Designing a nanobody against a bacterial DUF507 domain-containing protein

A surface that mixes greasy and charged side chains poses a double problem: a binder must cover the hydrophobic parts without burying polar groups that have no partner. This mostly helical site on a bacterial DUF507 domain-containing protein was such a surface, with methionine, isoleucine and valine lying among lysine, glutamate, glutamine and histidine. All complexes described here were modeled, and the outcomes were predicted from them rather than measured.

Target sequence: MRLTKEQVEKITRTILDKLKDKELIEFKASEAKVHERMVEVFLTDLRAEDTLDREVEEILKGHSGEIDSQRLDYRKMFNIVKGKLARERGIII

Starting nanobody (VHH): QVQLVESGGGLVQAGGSLRLSCAASGFTSDIIYEAWYRQAPGKEREWVAAIIVSDGSTKYADSVKGRFTISRDNAKNTVYLQMNSLKPEDTAVYYCYVFDLRQYWGQGTQVTVSA

In silico complex, binder last:
């Protein structure tokens, strides 16, 4: 289950409020702009695996005939390719 | 740049053996899988054997099972095809193949098995 934008906004608000309460953060831009950026970064990270999965499917779609003719397991190939791309891009899965 | 160089082809009598090599350069350390294909005159190119680099598992075409062995030296980034009990019908150009997000093909090496 992916987090909704509203859930991410709530989580990041809670984090920001706790940092403020503990005097661990000093704003150099408006608090609203800082929170907006936190939400954006958080959503981008959460969506990286979905983007990765689509890319792996595209790579293997163009290669599916060879995988079948070589009697290779598609699911195994998917996991291998996904792992390779994740490592190269620094995505934790 | 990526380069695949096959070697080890030649002329051999039926019942004999040959070992093909394919040295790969220009790849990162994470080649996904390698394979051998062959093409006899007037026929379509056909798959012979494959090896998955990460776990060493192998697959073979029915026509070569029990006679051919694919293997890999990871340190040299080199794949081998040991061909035993060769038959005239094994006569073909043998191609090295690498899958690493894209497909890469070698130039081919001729194997000729005389009766």
């Amino acid at each position: 289950m992916r987090l909704t934008k509203e859930q991410v906004e709530k989580i990041t608000r809670t984090i920001l409020d706790k940092l403020k309460d503990k005097e661990l953060i000093e704003f150099k831009a408006s608090e609203a702009k800082v929170h907006e950026r936190m939400v954006e970064v958080f959503l981008t990270d959460l969506r990286a695996e979905d983007t990765l999965d689509r890319e792996v499917e595209e790579i293997l779609k163009g290669h599916s005939g060879e995988i079948d003719s070589q009697r290779l397991d598609y699911r195994k190939m998917f996991n291998i390719v996904k792992g390779k791309l994740a490592r190269e891009r620094g995505i934790i899965i | 740049q990526v380069q695949l160089v096959e070697s080890g082809g030649g002329l051999v009598q039926a019942g004999g053996s040959l070992r093909l090599s394919c040295a790969a350069s220009g790849f990162t350390s994470d080649i996904i899988y390698e394979a051998w294909y062959r093409q006899a005159p007037g026929k379509e190119r056909e798959w012979v054997a494959a090896i998955i680099v990460s776990d060493g598992s192998t697959k073979y075409a029915d026509s070569v099972k029990g006679r051919f062995t694919i293997s890999r030296d990871n340190a040299k980034n080199t794949v081998y095809l040991q061909m035993n009990s060769l038959k005239p019908e094994d006569t073909a150009v043998y191609y090295c193949y690498v899958f690493d997000l894209r497909q890469y093909w070698g130039q081919g090496t001729q194997v000729t098995v005389s009766a």

Residues are numbered sequentially along each chain, not by an antibody scheme. Every edit was to the binder, whose variable loops are called CDRs. Each mutant was made from and compared with the parent sequence, the best design up to that point.

1. Asp55Asn in CDR2 with Asp100Glu in CDR3 ranked lower than the parent sequence. Neutral Asn55 gave up the salt bridge to target Lys76, while Glu100 only grazed target Lys84, with which Asp100 had paired. Either change could have caused the decline.

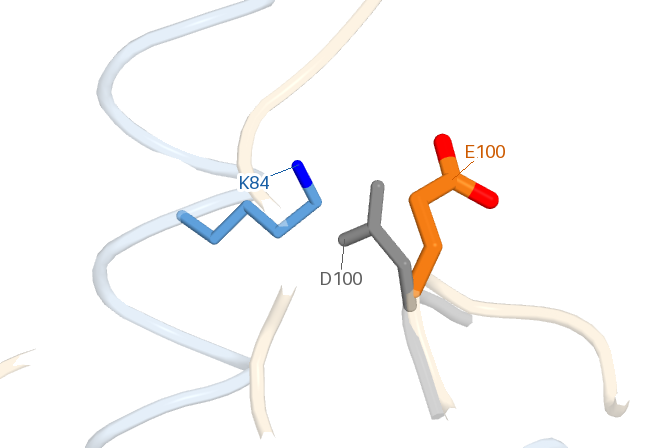
Asp100Glu is shown near target Lys84, with the old side chain gray, the new one orange and the target blue. Each close-up shows one of several predicted models, with close polar atoms joined by dashes; the text goes by what most predictions agree on, which may be fewer bonds.

2. Ser54Asn and Asp55Asn, both in CDR2, gave a predicted loss. Position 54 remained at the fringe of target Ile80, and Asn55 again lacked a stable partner. This repetition suggested that the charge pairing with target Lys76 was useful, although Asp55Asn was never tested alone.

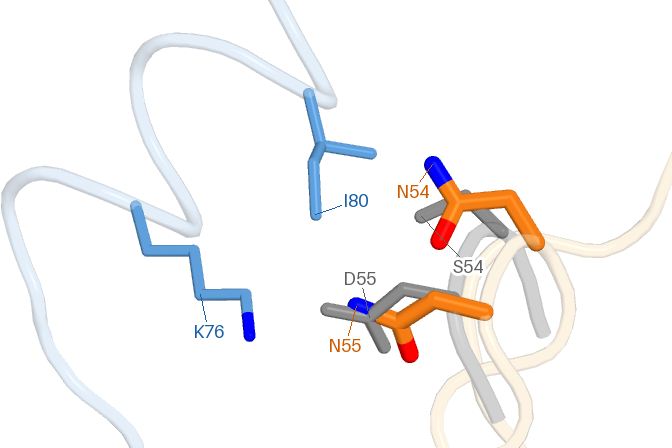
Ser54Asn and Asp55Asn are shown with target Lys76 and Ile80.

3. The CDR1 edits Thr28Val and Asp30Gly were predicted to be neutral and were not kept. Neither residue at position 28 engaged the target consistently. Position 30 retained its backbone hydrogen bond to target Lys84, which apparently did not require the aspartate side chain.

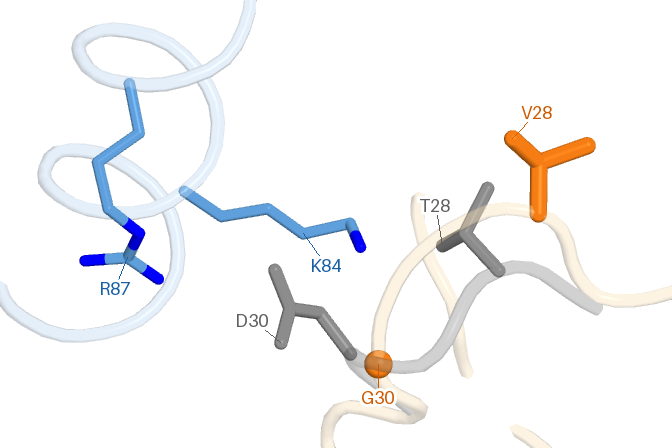
Thr28Val and Asp30Gly appear with target Lys84 and Arg87.

4. Ile52Asp with Ser54Ile, in CDR2, ranked far lower. Ile52 had rested against target Leu72 and Lys76, and replacing its hydrocarbon with a carboxylate may have been costly. The mutant could not be placed reliably on the target, so its new contacts were unknown.

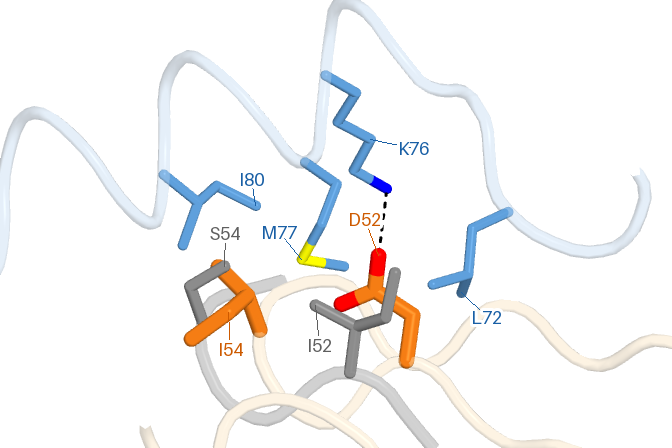
Ile52Asp and Ser54Ile are drawn with target Leu72, Lys76 and Ile80.

5. Asp55Glu with the CDR3 edit Leu101Glu underperformed in silico. Glu55 preserved the salt bridge to target Lys76. Glu101 kept leucine's contacts with target Lys84 and Leu85 and formed an ion pair with that lysine, but approached the negative charge of target Glu88. Repulsion may have contributed, as may binder Tyr33 losing target His63.

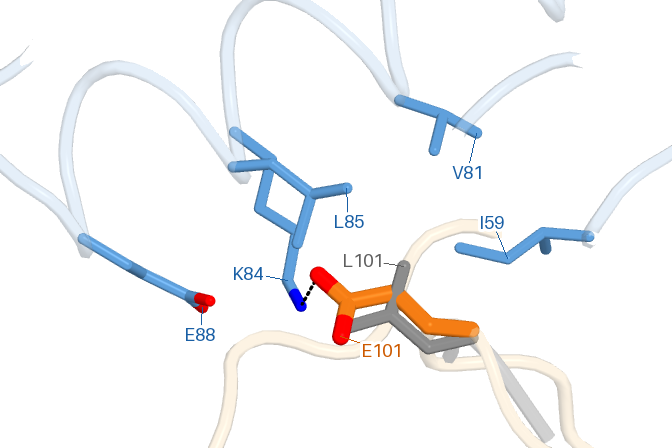
Leu101Glu is shown with target Lys84, Leu85 and Glu88.

6. Tyr33Phe in CDR1 with Asp100Arg produced a large predicted loss, and no trustworthy model of the complex emerged. Phenylalanine lacked the hydroxyl available for Tyr33's hydrogen bonds to target His63 and Gln70, while arginine reversed the charge facing target Lys84. Their effects could not be separated.

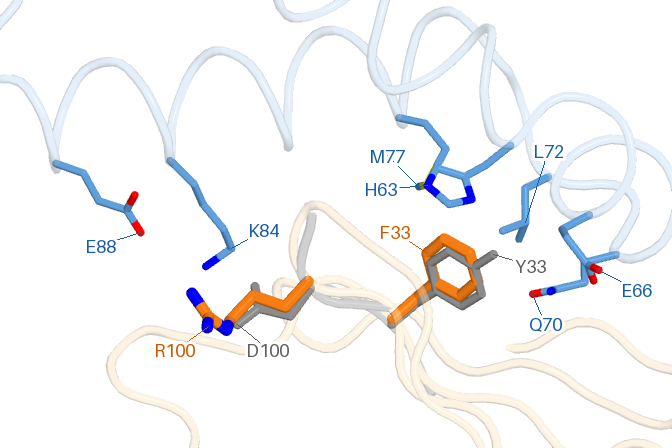
Tyr33Phe and Asp100Arg appear with target His63, Gln70 and Lys84.

7. Ser57Trp in CDR2 with Asp100Gln was predicted to be deleterious. Position 57 traded a hydrogen bond to target Lys76 for packing against target Leu72, and Gln100 touched target Lys84 without a salt bridge. Binder Asp62 also lost its pairing with target Arg71. The added nonpolar contact seemingly did not repay these polar losses.

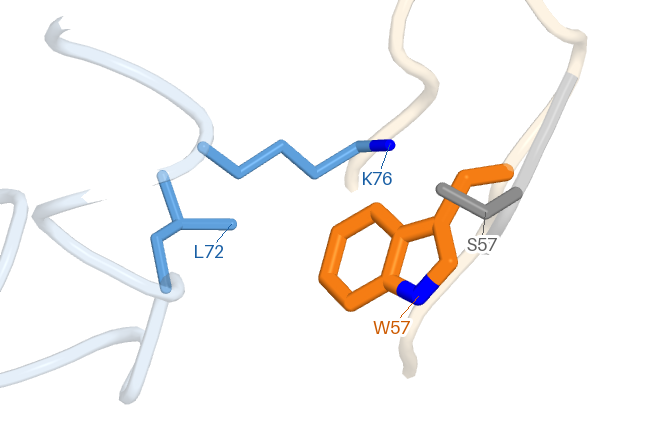
Ser57Trp is drawn with target Leu72 and Lys76.

8. Ile32Thr, alone in CDR1, ranked lower. Isoleucine had covered target Ile80, Val81 and Lys84, whereas threonine met target Met77 and Ile80. Neighboring binder Tyr33 lost its hydrogen bonds as well. This largely hydrophobic stretch of helix probably suited the less polar side chain.

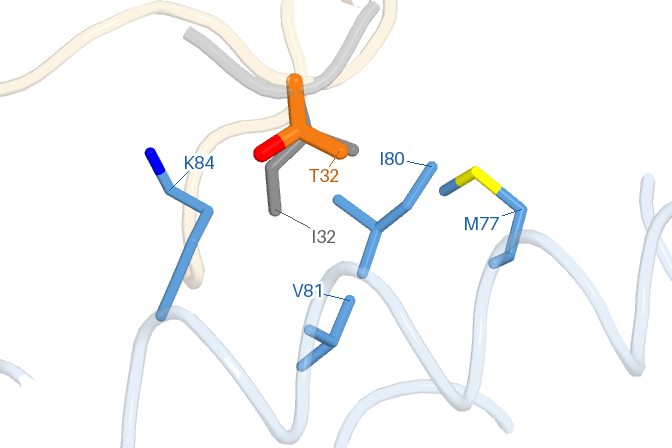
Ile32Thr is shown with target Met77, Ile80, Val81 and Lys84.

9. Leu101Tyr with Gln103Ser, in CDR3, outperformed the parent sequence in silico. Tyrosine extended leucine's footprint to target Ile59, Val81 and Glu88, and hydrogen-bonded to that glutamate and the backbone of target Leu85. Ser103 hydrogen-bonded to target His63, where glutamine had simply packed. Either edit could have supplied the benefit, and both were carried forward.

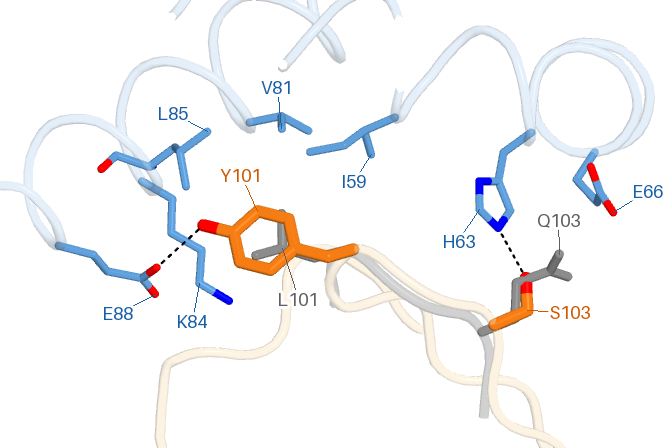
Leu101Tyr and Gln103Ser appear with target His63, Leu85 and Glu88.

10. Ala50Thr in CDR2 brought a predicted gain and joined the parent sequence. Alanine had scarcely reached target Leu72, but threonine hydrogen-bonded to target Gln70. Binder Lys59 also settled against target Arg71, although some nearby packing was lost. A small hydroxyl-bearing side chain seemed well matched to the glutamine's amide.

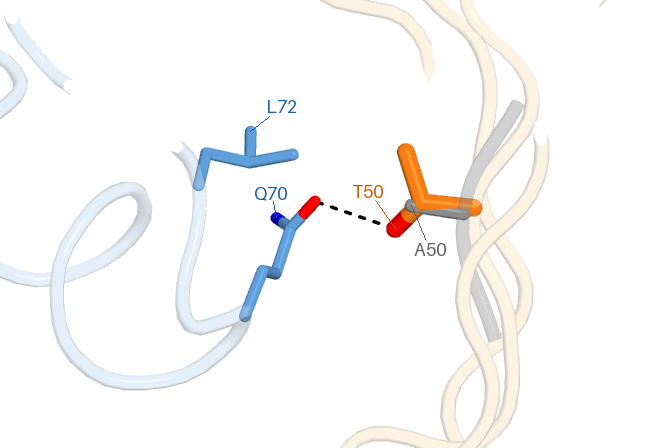
Ala50Thr is drawn with target Gln70 and Leu72.

11. Tyr33Thr with Tyr101Ala ranked higher, and this mutant became the parent sequence. Thr33 kept target Met77 but relinquished target His63, Gln70 and Leu72. Ala101 left tyrosine's partners around target Leu85, instead touching target Ile59 and making a backbone hydrogen bond to target His63. Framework residues Tyr37 and Trp47 gained contacts with target Ser69 and Arg71, respectively, while binder Asp100 lost its salt bridge. Removing the bulky rings may have let the nanobody settle more comfortably.

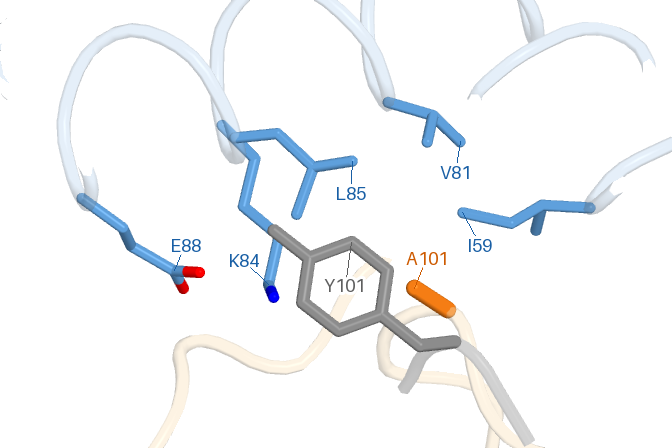
Tyr101Ala is shown with target Ile59, Leu85 and Glu88.

12. With Thr50Gln and Ile52Phe, the nanobody was expected to be a much weaker binder. Gln50 still hydrogen-bonded to target Gln70, and Phe52 added target Met77 and Ile80 to isoleucine's contacts. Binder Lys59 lost target Arg71, but the contacts did not readily explain so large a drop.

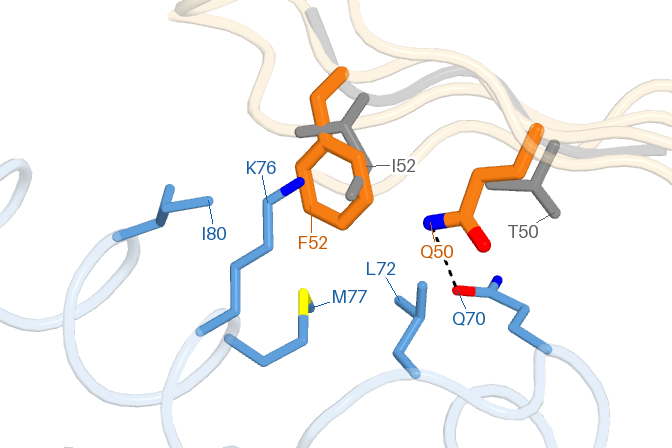
Thr50Gln and Ile52Phe appear with target Gln70, Leu72, Met77 and Ile80.

13. Asp55Glu with the CDR3 edit Phe99Ile was predicted to be strongly deleterious. The salt bridge to target Lys76 survived, though binder Ile52 and Ser57 lost that lysine. Phe99 had spanned target His63 and Met77, whereas isoleucine reached only the histidine. The flat ring may have filled this space better than a branched chain.

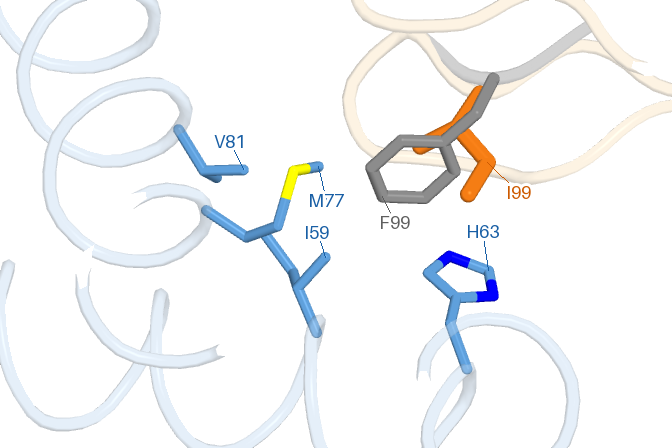
Phe99Ile is drawn with target Ile59, His63, Met77 and Val81.

14. Ser29Phe in CDR1 with Phe99Ile ranked far lower. Position 29 exchanged its hydrogen bond to target Lys84 for packing along target Lys84, Leu85 and Glu88. Ile99 again missed target Met77, and binder Ala101 lost its contacts. Together with the previous mutant, this pointed toward Phe99Ile without isolating it.

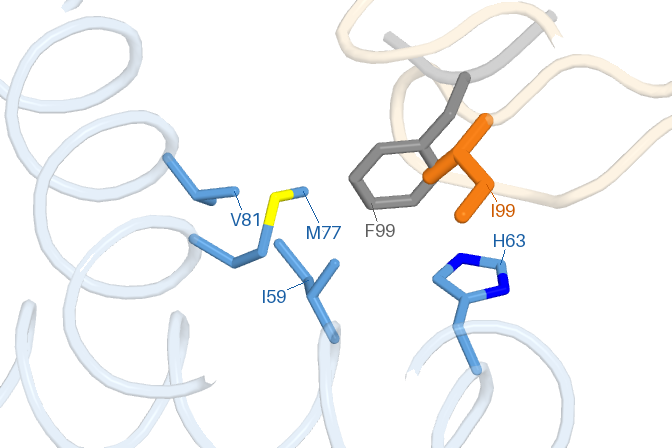
Phe99Ile is shown with target residues including His63 and Met77.

15. A predicted loss followed Phe99Tyr and Ser103Ala in CDR3. Tyr99 retained the ring's contacts with target His63 and Met77, but Ala103 lacked serine's hydrogen bond to that histidine. Binder Ala101 also disengaged from target Ile59 and His63. Poorer hydrogen bonding around the histidine was a plausible cause.

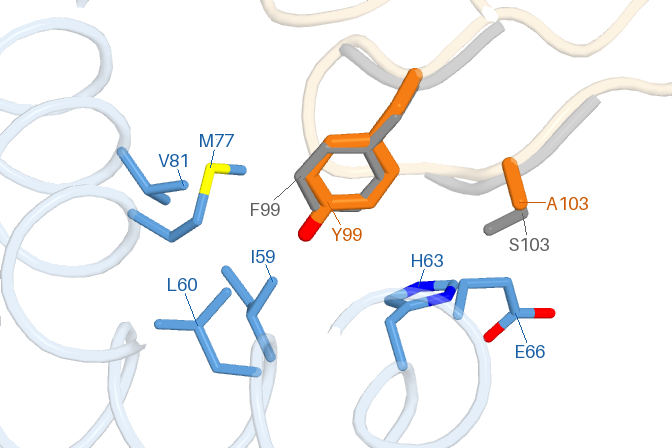
Phe99Tyr and Ser103Ala appear with target Ile59, His63 and Met77.

16. Ile52Val with Lys59Leu, in CDR2, ranked about level and was not adopted. Packing against target Leu72 and Lys76 at position 52, and against target Arg71 at position 59, dwindled to glancing contact. Close packing there appeared dispensable, at least with nonpolar replacements.

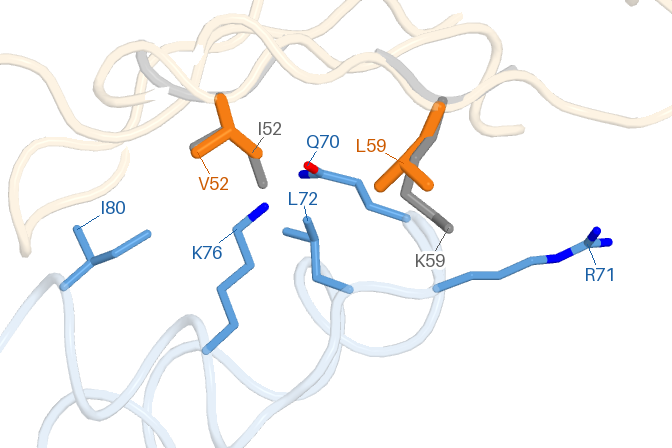
Ile52Val and Lys59Leu are drawn with target Arg71, Leu72 and Lys76.

17. Ile32Phe underperformed in silico. Like isoleucine, the ring touched target Ile80, Val81 and Lys84, but binder Ser29 and Asp100 lost their hydrogen bonds to that lysine. Since threonine had also fared worse, position 32 seemed to depend on shape as well as hydrophobicity.

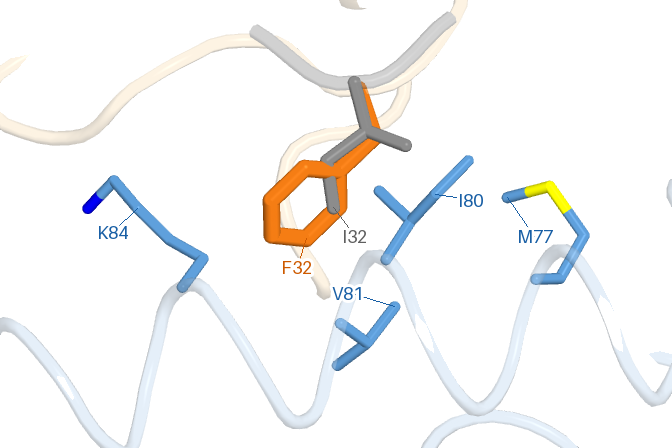
Ile32Phe is shown with target Ile80, Val81 and Lys84.

18. Ala35Asn in CDR1 was predicted to be deleterious. Asparagine hydrogen-bonded to target Gln70, which alanine had only brushed, but binder Thr50 lost its hold on the same residue. Binder Ala101 also lost its backbone bond to target His63. The new hydrogen bond probably displaced a more useful arrangement.

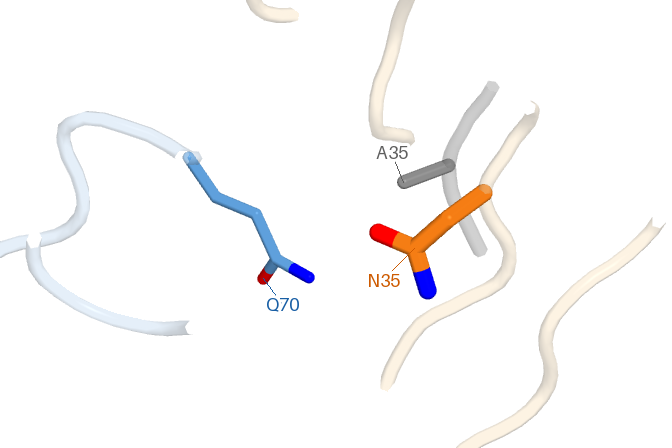
Ala35Asn appears with target Gln70.

The best design overall was mutant 11, which carried Tyr33Thr, Ala50Thr, Leu101Ala and Gln103Ser relative to the start. It ranked far higher than the starting nanobody, and its interface was modeled with confidence.

Final sequence: QVQLVESGGGLVQAGGSLRLSCAASGFTSDIITEAWYRQAPGKEREWVATIIVSDGSTKYADSVKGRFTISRDNAKNTVYLQMNSLKPEDTAVYYCYVFDARSYWGQGTQVTVSA

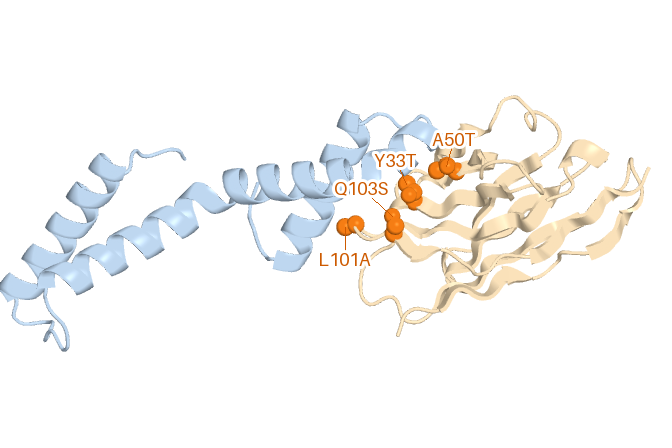
The final complex shows the target in pale blue, the binder in pale orange and the side chains changed from the start as orange spheres.

For this target, the predictions favored closely fitted nonpolar side chains: isoleucine at binder position 32 against target Ile80 and Val81, and phenylalanine at 99 across target His63 and Met77. Around them, they favored short polar partners, with Thr50 for target Gln70, Ser103 for target His63 and Asp55 for target Lys76. Small residues at 33 and 101 were preferred as a pair over tyrosines, while framework Tyr37 and Trp47 covered target Ser69 to Arg71. Of these preferences, only those at 32 and 50 rested on single edits.

The predictions argued against giving target Gln70 a competing partner at binder position 35. Less directly, they disfavored neutralizing Asp55, placing an acid at 52 or 101, removing the ring at 99, and enlarging 50 and 52 together. Added contact was no guarantee of a predicted gain, especially when it cost neighboring residues their hydrogen bonds.